# A nanobody against the helices of FliE

The target was FliE from Sulfurihydrogenibium, a protein of the bacterial flagellar hook-basal body complex. The site lay on its helices, where hydrophobic side chains were bordered by polar and charged ones.

Target sequence: MKVEGLNTLPLKIDQETQINSQEKQSFADILKNFIQDVNNDLLTAKQVGQDLAVGKVENIQEAMYLIEKADISFKLLTEIRNKALEAYQEIMRMQV

Starting nanobody: EVQLVESGGGLVQAGGSLRLSCVASGIDVSTSFMAWYRQPPGNERDWVATILMRHTGYADSVKGRFTVSRDNAKNTLYLQMNSLEPEDTATYYCWDFLRDIWGQGTLVTVSS

Predicted starting complex, target first:
């Protein structure tokens, strides 16, 4: 979060800015890919749940594992969202 | 009570390898959002690597040389460091995003 200074600033400052950008970009990419995984896990759990209801499941233990996986993934996403919201709310309080 | 304890640091020659461990208690590493940072002597803490479930990210300066991984049975986060350079000399910390908890750090010194 450093503001670009005069053109005479050393390359070291650009490197530090690039490092912070890499962290932010990697964090965003990881989170985006994780959200996609959660969505896929939820869709899989929905399909497996429908198959269970009509007796189409051959391996019940794997079916229950897929449902639990979706629950775990979604709970983790919810925790991440709550942490981010908490940080945002604190920033907004400081600005007022 | 959440605690993170790093270990595995030490003195290693340039070109060498070292594996750092971060043993967690009070959280489940397999479903955590965690990262490795390092603080070179006299400098600020720099990001090294991040892991969330199966997804990982690395700083360009360590990409291809460092690998973050987990052992869920031991509730431990690892940082495998290969092709070490003197510029990798730092105190390495693991960090848990959700609880904003840091370990005490483990010192890595890479000699020429």
């Amino acid at each position: 979060m450093k503001v670009e200074g005069l053109n005479t600033l050393p390359l070291k400052i650009d490197q530090e800015t690039q490092i912070n950008s890499q962290e932010k970009q990697s964090f965003a990419d990881i989170l985006k890919n994780f959200i996609q995984d959660v969505n896929n896990d939820l869709l899989t759990a929905k399909q497996v749940g429908q198959d269970l209801a009509v007796g189409k499941v051959e391996n019940i233990q794997e079916a229950m594992y897929l449902i639990e996986k979706a629950d775990i993934s979604f709970k983790l996403l919810t925790e991440i969202r709550n942490k981010a919201l908490e940080a945002y709310q604190e920033i907004m309080r400081m600005q007022v | 009570e959440v605690q993170l304890v790093e270990s595995g640091g030490g003195l290693v020659q340039a070109g060498g390898s070292l594996r750092l461990s971060c043993v967690a208690s009070g959280i489940d590493v397999s479903t955590s959002f965690m990262a490795w940072y390092r603080q070179p002597p006299g400098n600020e803490r720099d990001w090294v690597a991040t892991i969330l479930m199966r997804h990982t990210g690395y700083a360009d300066s360590v990409k291809g040389r460092f690998t973050v991984s987990r052992d869920n049975a031991k509730n431990t986060l690892y940082l495998q460091m290969n092709s070490l350079e003197p510029e990798d000399t730092a105190t390495y910390y693991c960090w848990d995003f959700l609880r904003d908890i840091w370990g005490q750090g483990t010192l890595v010194t890479v000699s020429s």

Residues are numbered sequentially along each chain, without an antibody scheme. Every structure here, and every gain or loss of binding, was computed rather than measured.

In the starting design, the first lead, CDR2 lay across target Ile30, Phe34, Leu76 and Ile80 and reached Asp37. CDR1 met Phe27 and Ile80, CDR3 met Phe27, Glu79, Ile80 and Lys83, and the framework covered Gln22, Glu23 and Ser26.

## Trial 1: His55

Replacing binder histidine 55 with asparagine gave a variant predicted to bind worse. This CDR2 histidine had rested against target Ile30, Asn33 and Phe34 while hydrogen bonding to Asp37. Asparagine kept the bond and the Asn33 contact but lost both hydrophobic partners, which may explain the decline. Elsewhere, binder Arg54 gained a salt bridge to target Asp41, while the framework's hold on Gln22 loosened.

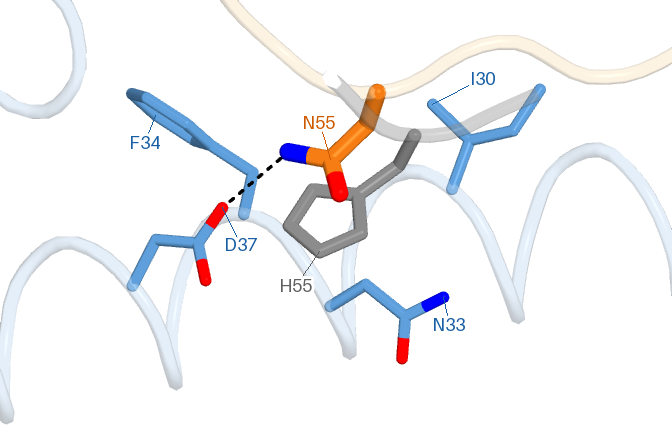
Histidine 55 to asparagine, with the old side chain gray, the new one orange and target Ile30, Asn33, Phe34 and Asp37 blue. The close-ups each come from a single predicted structure, whose polar contacts are dashed; the discussion ignores those that don't recur across predictions.

## Trial 2: Phe33 and Leu98

As a variant of the current lead, phenylalanine 33 to isoleucine with leucine 98 to tryptophan was predicted to be a far weaker binder. Phe33 in CDR1 had met target Phe27 and Ile80, and Leu98 in CDR3 had met Glu79 and Ile80. Both replacements thus reshaped the surface facing Ile80, but no reliable complex emerged to apportion the blame.

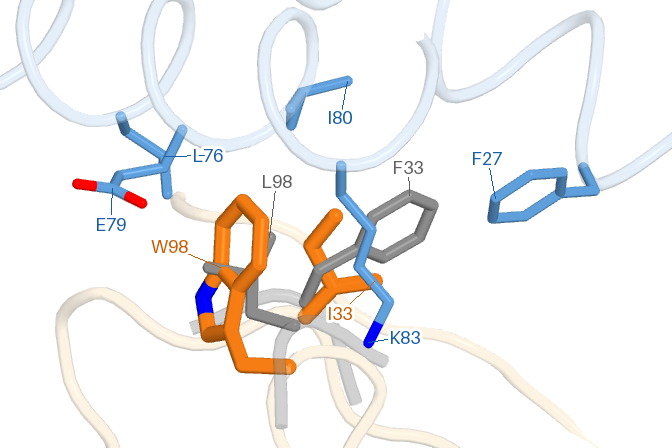
Phenylalanine 33 to isoleucine and leucine 98 to tryptophan near target Phe27, Glu79 and Ile80.

## Trial 3: Phe33

With phenylalanine 33 to isoleucine alone, the predicted interaction was strongly disfavoured. The binder could not be placed with confidence, so this replacement was damaging even without the tryptophan. Losing the ring beside target Phe27 and Ile80 may have mattered in this lead, although that did not make a ring essential in every setting.

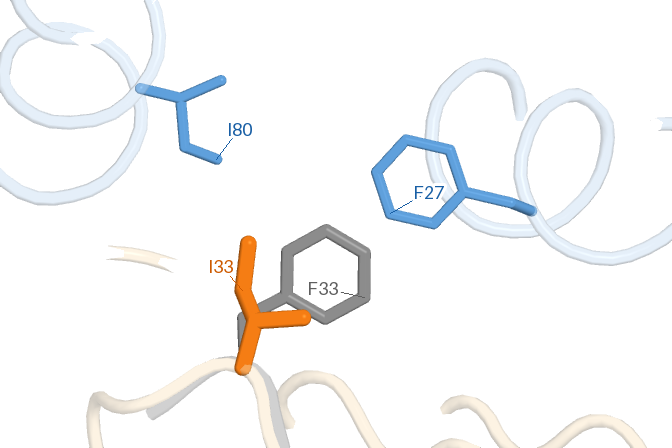
Phenylalanine 33 to isoleucine beside target Phe27 and Ile80.

## Trial 4: Phe33, Gly57 and Ala59

In the variant combining phenylalanine 33 to asparagine, glycine 57 to isoleucine and alanine 59 to threonine, modelled recognition was far poorer. Its position on the target was unresolved. Asparagine would offer a polar amide to greasy target Phe27 and Ile80. In CDR2, Gly57 had only grazed Ser26 and Ile30, and Ala59 Gln22, so larger side chains might also have crowded the helix.

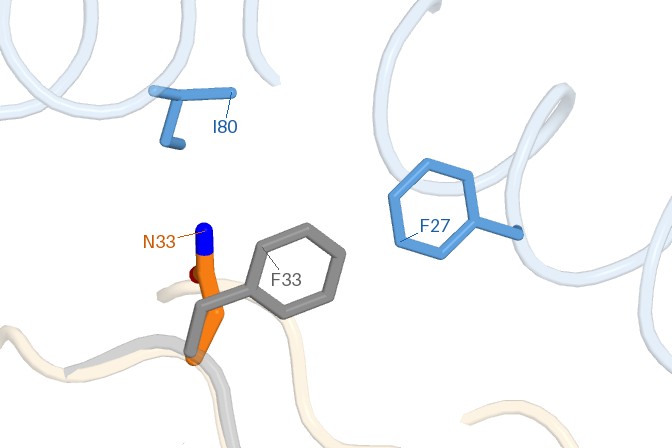
Phenylalanine 33 to asparagine, overlaid on the earlier pose, with target Phe27 and Ile80.

## Trial 5: Arg54, Phe97 and Leu98

Relative to the current lead, arginine 54 to glutamine, phenylalanine 97 to histidine and leucine 98 to glutamate made a much poorer predicted binder. No dependable arrangement was found. Glutamine could not preserve the CDR2 salt bridge to target Asp37, histidine was a more polar partner for Phe27, and glutamate risked repelling Glu79.

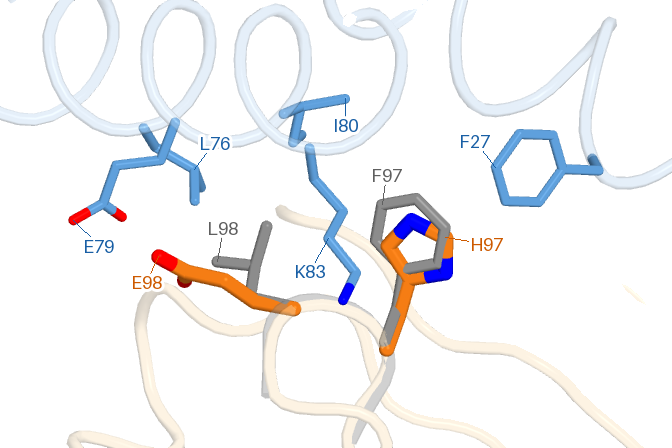
Phenylalanine 97 to histidine and leucine 98 to glutamate, overlaid on the earlier pose, near target Phe27, Glu79, Ile80 and Lys83.

## Trial 6: Met53, His55 and Phe97

The variant with methionine 53 to arginine, histidine 55 to asparagine and phenylalanine 97 to tyrosine was predicted to bind better. In CDR2, Arg53 kept methionine's contacts with target Phe34 and Leu76 and added a hydrogen bond to Ser73, as suits a long chain with a polar tip. Asn55 gave up Phe34 but retained Ile30, Asn33 and the Asp37 bond. Tyr97 stayed against Lys83 and traded Phe27 for a hydrogen bond to the Ala84 backbone.

Since Asn55 alone had hurt, its companions probably supplied the gain. All three entered the current lead.

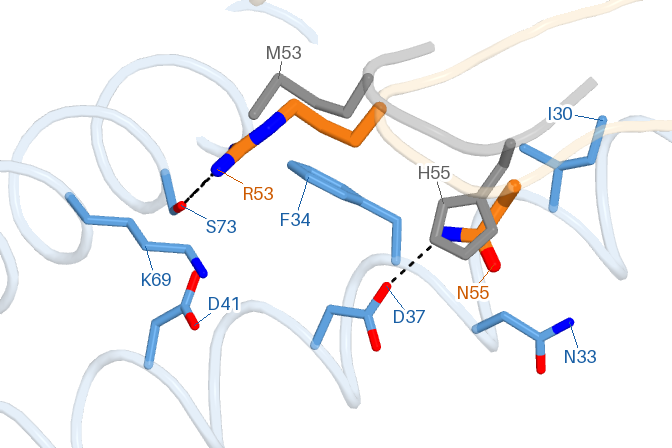
Histidine 55 to asparagine and methionine 53 to arginine near target Ile30, Phe34, Asp37 and Ser73.

## Trial 7: Tyr58 and Tyr97

Tyrosine 58 to glutamine with tyrosine 97 to proline gave a far weaker predicted binder than the current lead. The model settled on no convincing complex. Tyr58 in CDR2 had merely brushed target Ser26, whereas Tyr97 had engaged Lys83 and Ala84. Proline lacked that reach and might have bent CDR3, making it the likelier, though unproven, cause.

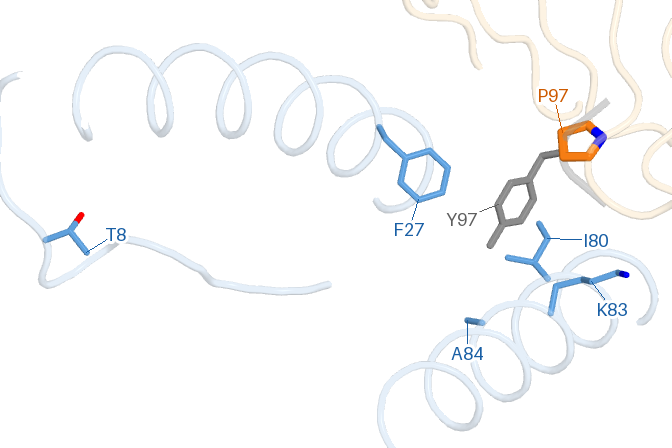
Tyrosine 97 to proline near target Phe27, Ile80, Lys83 and Ala84.

## Trial 8: Thr31 and Phe33

Under threonine 31 to arginine with phenylalanine 33 to valine, the computed interaction was favoured. In CDR1, Thr31 had scarcely reached target Ile72 and Leu76, but the longer arginine lay against Ile72. Val33 kept Ile80 and relinquished Phe27.

The contacts did not explain why valine was accepted where isoleucine had failed. Arg31 or the replacements from trial 6 may have compensated. Both changes were carried forward.

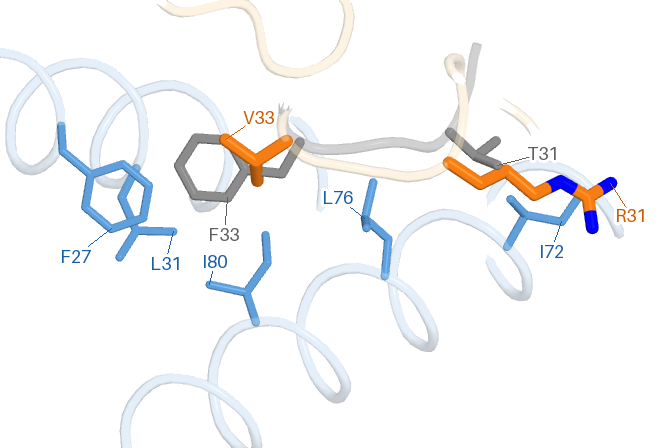
Phenylalanine 33 to valine and threonine 31 to arginine near target Phe27, Ile72, Leu76 and Ile80.

## Trial 9: Ala59

In the alanine 59 to leucine variant, predicted recognition was better. Alanine had only skimmed target Gln22, while leucine reached Ile19, as did framework Asp46. Binder Asp60 lost one hydrogen bond to Gln22, but the added hydrophobic contact apparently outweighed it. Leu59 joined the current lead.

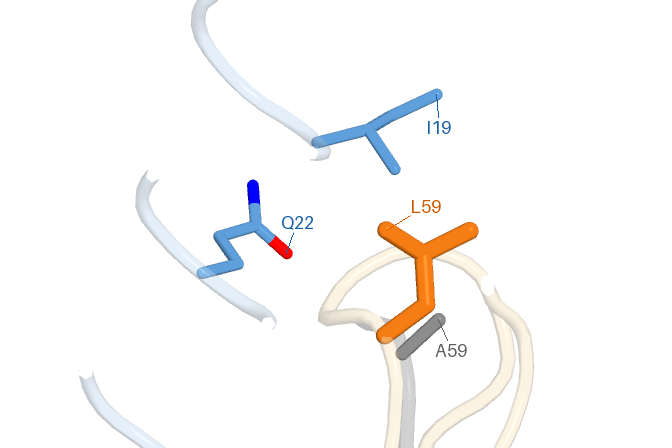
Alanine 59 to leucine beside target Ile19 and Gln22.

## Trial 10: Leu52, Arg53 and Tyr97

Relative to the current lead, leucine 52 to tryptophan, arginine 53 to asparagine and tyrosine 97 to methionine greatly weakened predicted binding. The placement was too uncertain to read. Leu52 in CDR2 had nestled among target Ile30, Phe34, Leu76 and Ile80, where tryptophan may not fit. Asparagine shortened the reach toward Ser73, and methionine removed a ring that by now lay against Phe27 and Lys83.

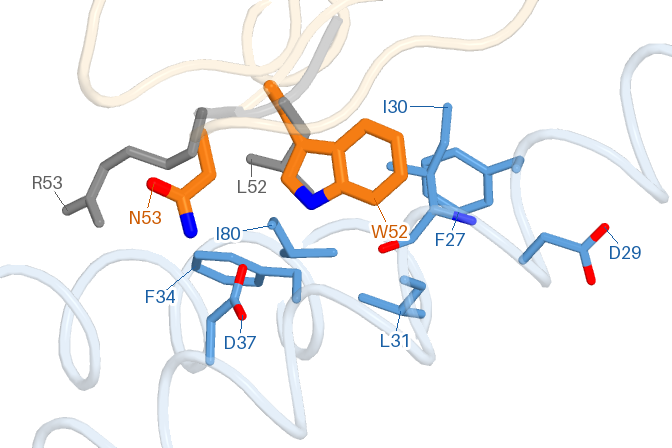
Leucine 52 to tryptophan and arginine 53 to asparagine, overlaid on the earlier pose, near target Ile30, Phe34, Asp37 and Ile80.

## Trial 11: Thr56 and Tyr97

The threonine 56 to tryptophan and tyrosine 97 to tryptophan variant was expected to bind far worse. No trustworthy pose resulted. Thr56 in CDR2 had only just reached target Ile30, and Tyr97 already occupied the space by Phe27 and Lys83. Either bulky indole could have been hard to accommodate.

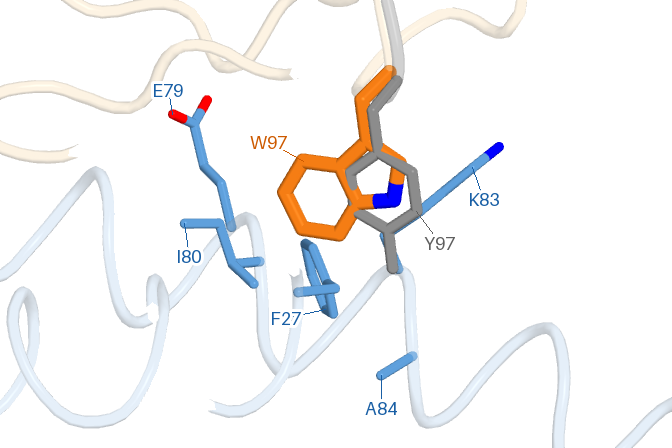
Tyrosine 97 to tryptophan, overlaid on the earlier pose, near target Phe27, Ile80 and Lys83.

## Trial 12: Arg31, Leu52 and Asn55

As a variant of the current lead, arginine 31 to lysine, leucine 52 to isoleucine and asparagine 55 to tyrosine was a much weaker binder in the model. The pose shifted. Lys31 lost target Ile72, and Ile52 kept Ile30 and Phe34 but exchanged Leu76 and Ile80 for Leu31. Tyr55 left Ile30 and Asp37 to hydrogen bond with Asn33.

Binder Val33 and Trp47 found new partners, but framework Tyr37 lost target Glu23 and Asp46 lost Ile19. The new contacts seemingly could not offset these widespread losses.

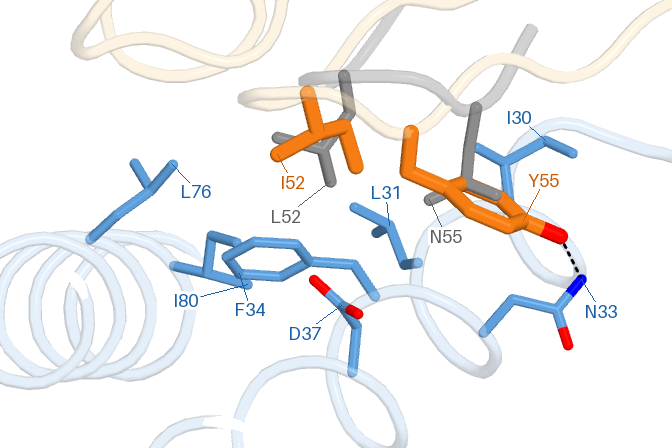
Leucine 52 to isoleucine and asparagine 55 to tyrosine near target Ile30, Leu31, Asn33, Phe34 and Asp37.

## Trial 13: Asn55 and Tyr97

With asparagine 55 to leucine and tyrosine 97 to aspartate, the modelled interaction was heavily disfavoured. The binder found no clear seat. Leucine's side chain could not hydrogen bond to target Asp37, and aspartate, though potentially attracted to Lys83, was a poor substitute for a ring against Phe27.

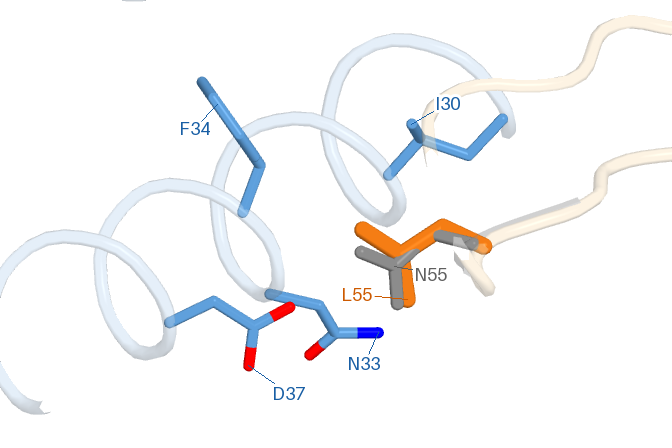
Asparagine 55 to leucine, overlaid on the earlier pose, near target Ile30 and Asp37.

## Trial 14: Arg54 and Asn55

In the arginine 54 to tyrosine and asparagine 55 to serine variant, predicted recognition was much poorer. No credible complex formed. Both original residues had held target Asp37, by a salt bridge and a hydrogen bond respectively. Tyrosine lacked the charge and serine may have been too short, plausibly releasing this anchor.

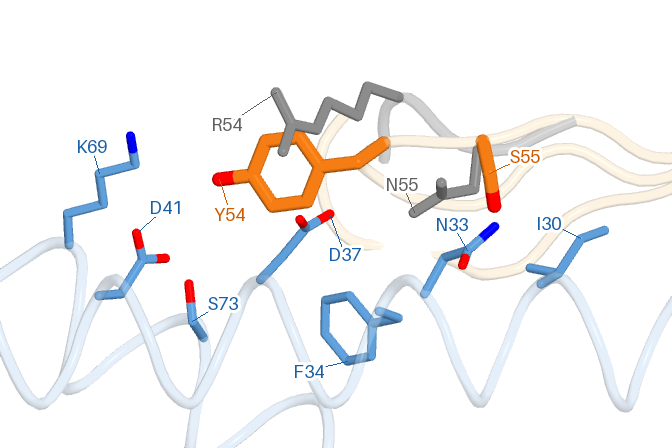
Asparagine 55 to serine and arginine 54 to tyrosine, overlaid on the earlier pose, near target Ile30, Asp37 and Asp41.

## Trial 15: Val33, Thr50 and Gly57

Relative to the current lead, valine 33 to aspartate, threonine 50 to isoleucine and glycine 57 to arginine made a far poorer predicted binder. Its orientation remained uncertain. Aspartate would put a charge against hydrophobic target Ile80. Thr50 in CDR2 already touched Ile30, with Gly57 close by, so enlarging them may have caused crowding.

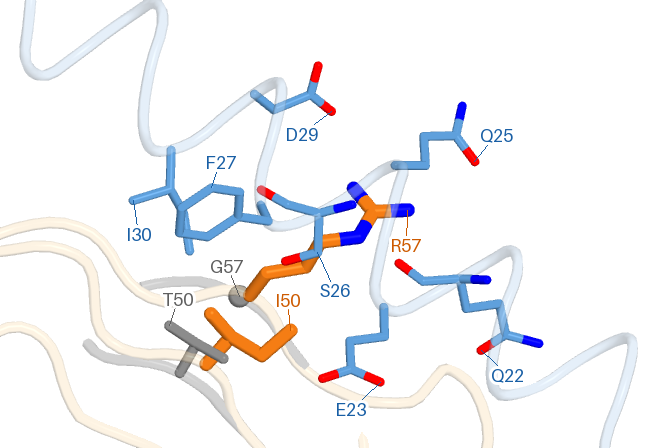
Glycine 57 to arginine and threonine 50 to isoleucine, overlaid on the earlier pose, near target Ser26, Phe27 and Ile30.

## Trial 16: Asp100

The aspartate 100 to leucine variant was predicted to bind worse. This CDR3 aspartate had made only glancing contact with target Lys83, whereas leucine lay against Glu86 and Ala87. Binder Tyr37, Glu44 and Trp95 picked up target Ile91, Gln95 and Glu90 respectively, but Tyr97 lost Lys83. That loss, or the removal of a negative charge near the lysine, may have outweighed the additions.

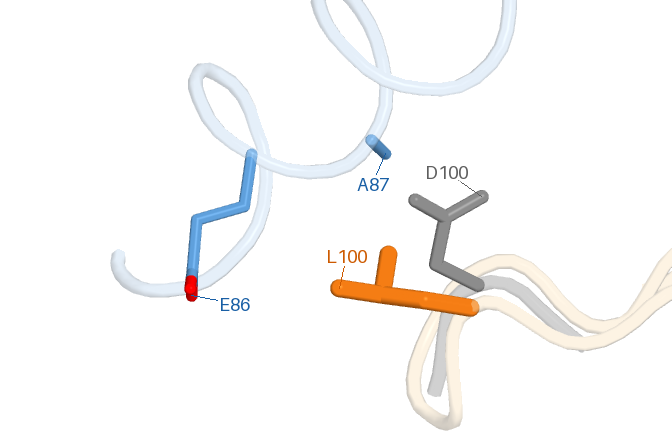
Aspartate 100 to leucine, with the old binder overlaid on the new pose, beside target Glu86 and Ala87.

## Trial 17: Thr50, Arg53 and Asp100

Threonine 50 to tyrosine, arginine 53 to glutamine and aspartate 100 to valine produced a far weaker predicted binder than the current lead. There was no reliable geometry to inspect. Tyrosine may have crowded target Ile30, glutamine may have fallen short of Ser73, and valine again removed the charge near Lys83.

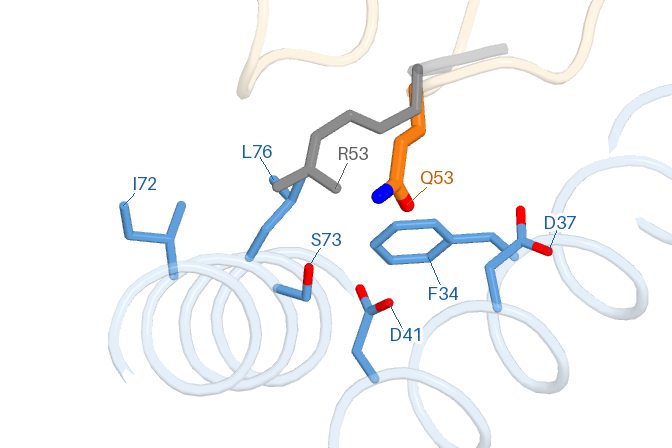
Arginine 53 to glutamine, overlaid on the earlier pose, near target Phe34, Ser73 and Leu76.

## Trial 18: Asn55, Gly57 and Leu59

Under asparagine 55 to glutamine, glycine 57 to phenylalanine and leucine 59 to tryptophan, the computed interaction was strongly disfavoured. The complex was poorly defined. Every replacement enlarged CDR2, facing target Asp37, Ser26 and Ile19 respectively, and might have pushed it off the helix.

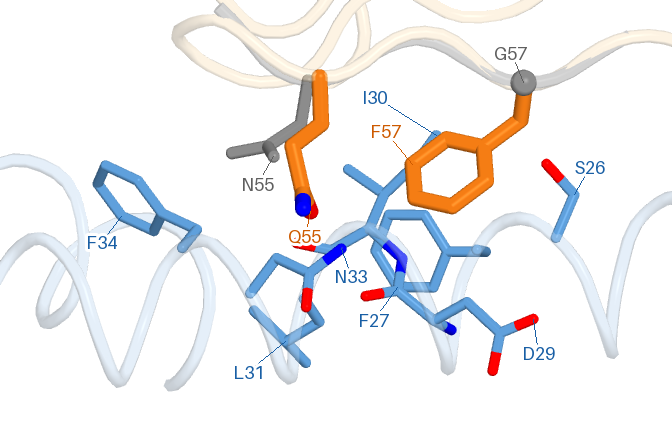
Asparagine 55 to glutamine and glycine 57 to phenylalanine, overlaid on the earlier pose, near target Ser26, Ile30 and Asn33.

## What FliE wants from a binder

The best design came from trial 9 and carried Arg31, Val33, Arg53, Asn55, Leu59 and Tyr97. It was predicted to bind far better than the start, with a confidently modelled interface.

Final sequence: EVQLVESGGGLVQAGGSLRLSCVASGIDVSRSVMAWYRQPPGNERDWVATILRRNTGYLDSVKGRFTVSRDNAKNTLYLQMNSLEPEDTATYYCWDYLRDIWGQGTLVTVSS

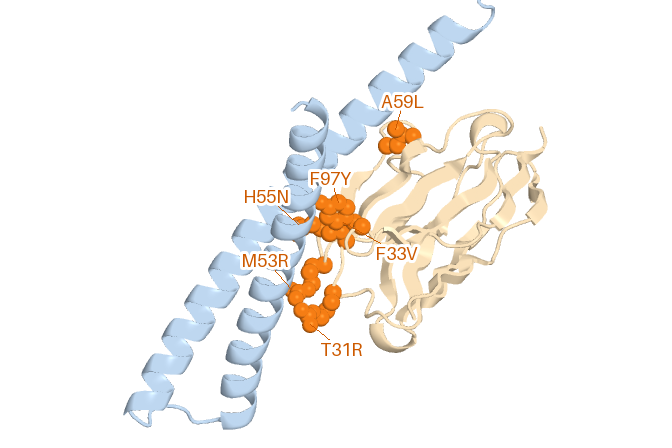
The final complex, with the target pale blue, the binder pale orange and side chains differing from the start as orange spheres.

The predictions favoured a hydrophobic centre, with binder Leu52 among target Ile30, Phe34, Leu76 and Ile80, Val33 and Leu98 against Ile80, and a ring at position 97 beside Phe27 and Lys83. Around it, they favoured long side chains at binder positions 31 and 53, reaching target Ile72 and Ser73, and leucine at 59 for Ile19. Target Asp37 was held by a positive charge at binder position 54 and a hydrogen bond from 55, while framework Tyr37, Trp47 and Asp60 held target Gln22, Glu23 and Ser26.

The predictions argued against polar residues at binder position 33, added bulk at 50, 52, 56 and 57, and giving up the Asp37 interactions or the binder's Asp100. Most of these warnings came from combined replacements and so remained tentative. Positions 33 and 55 also suggested that a replacement's worth could depend on the changes around it.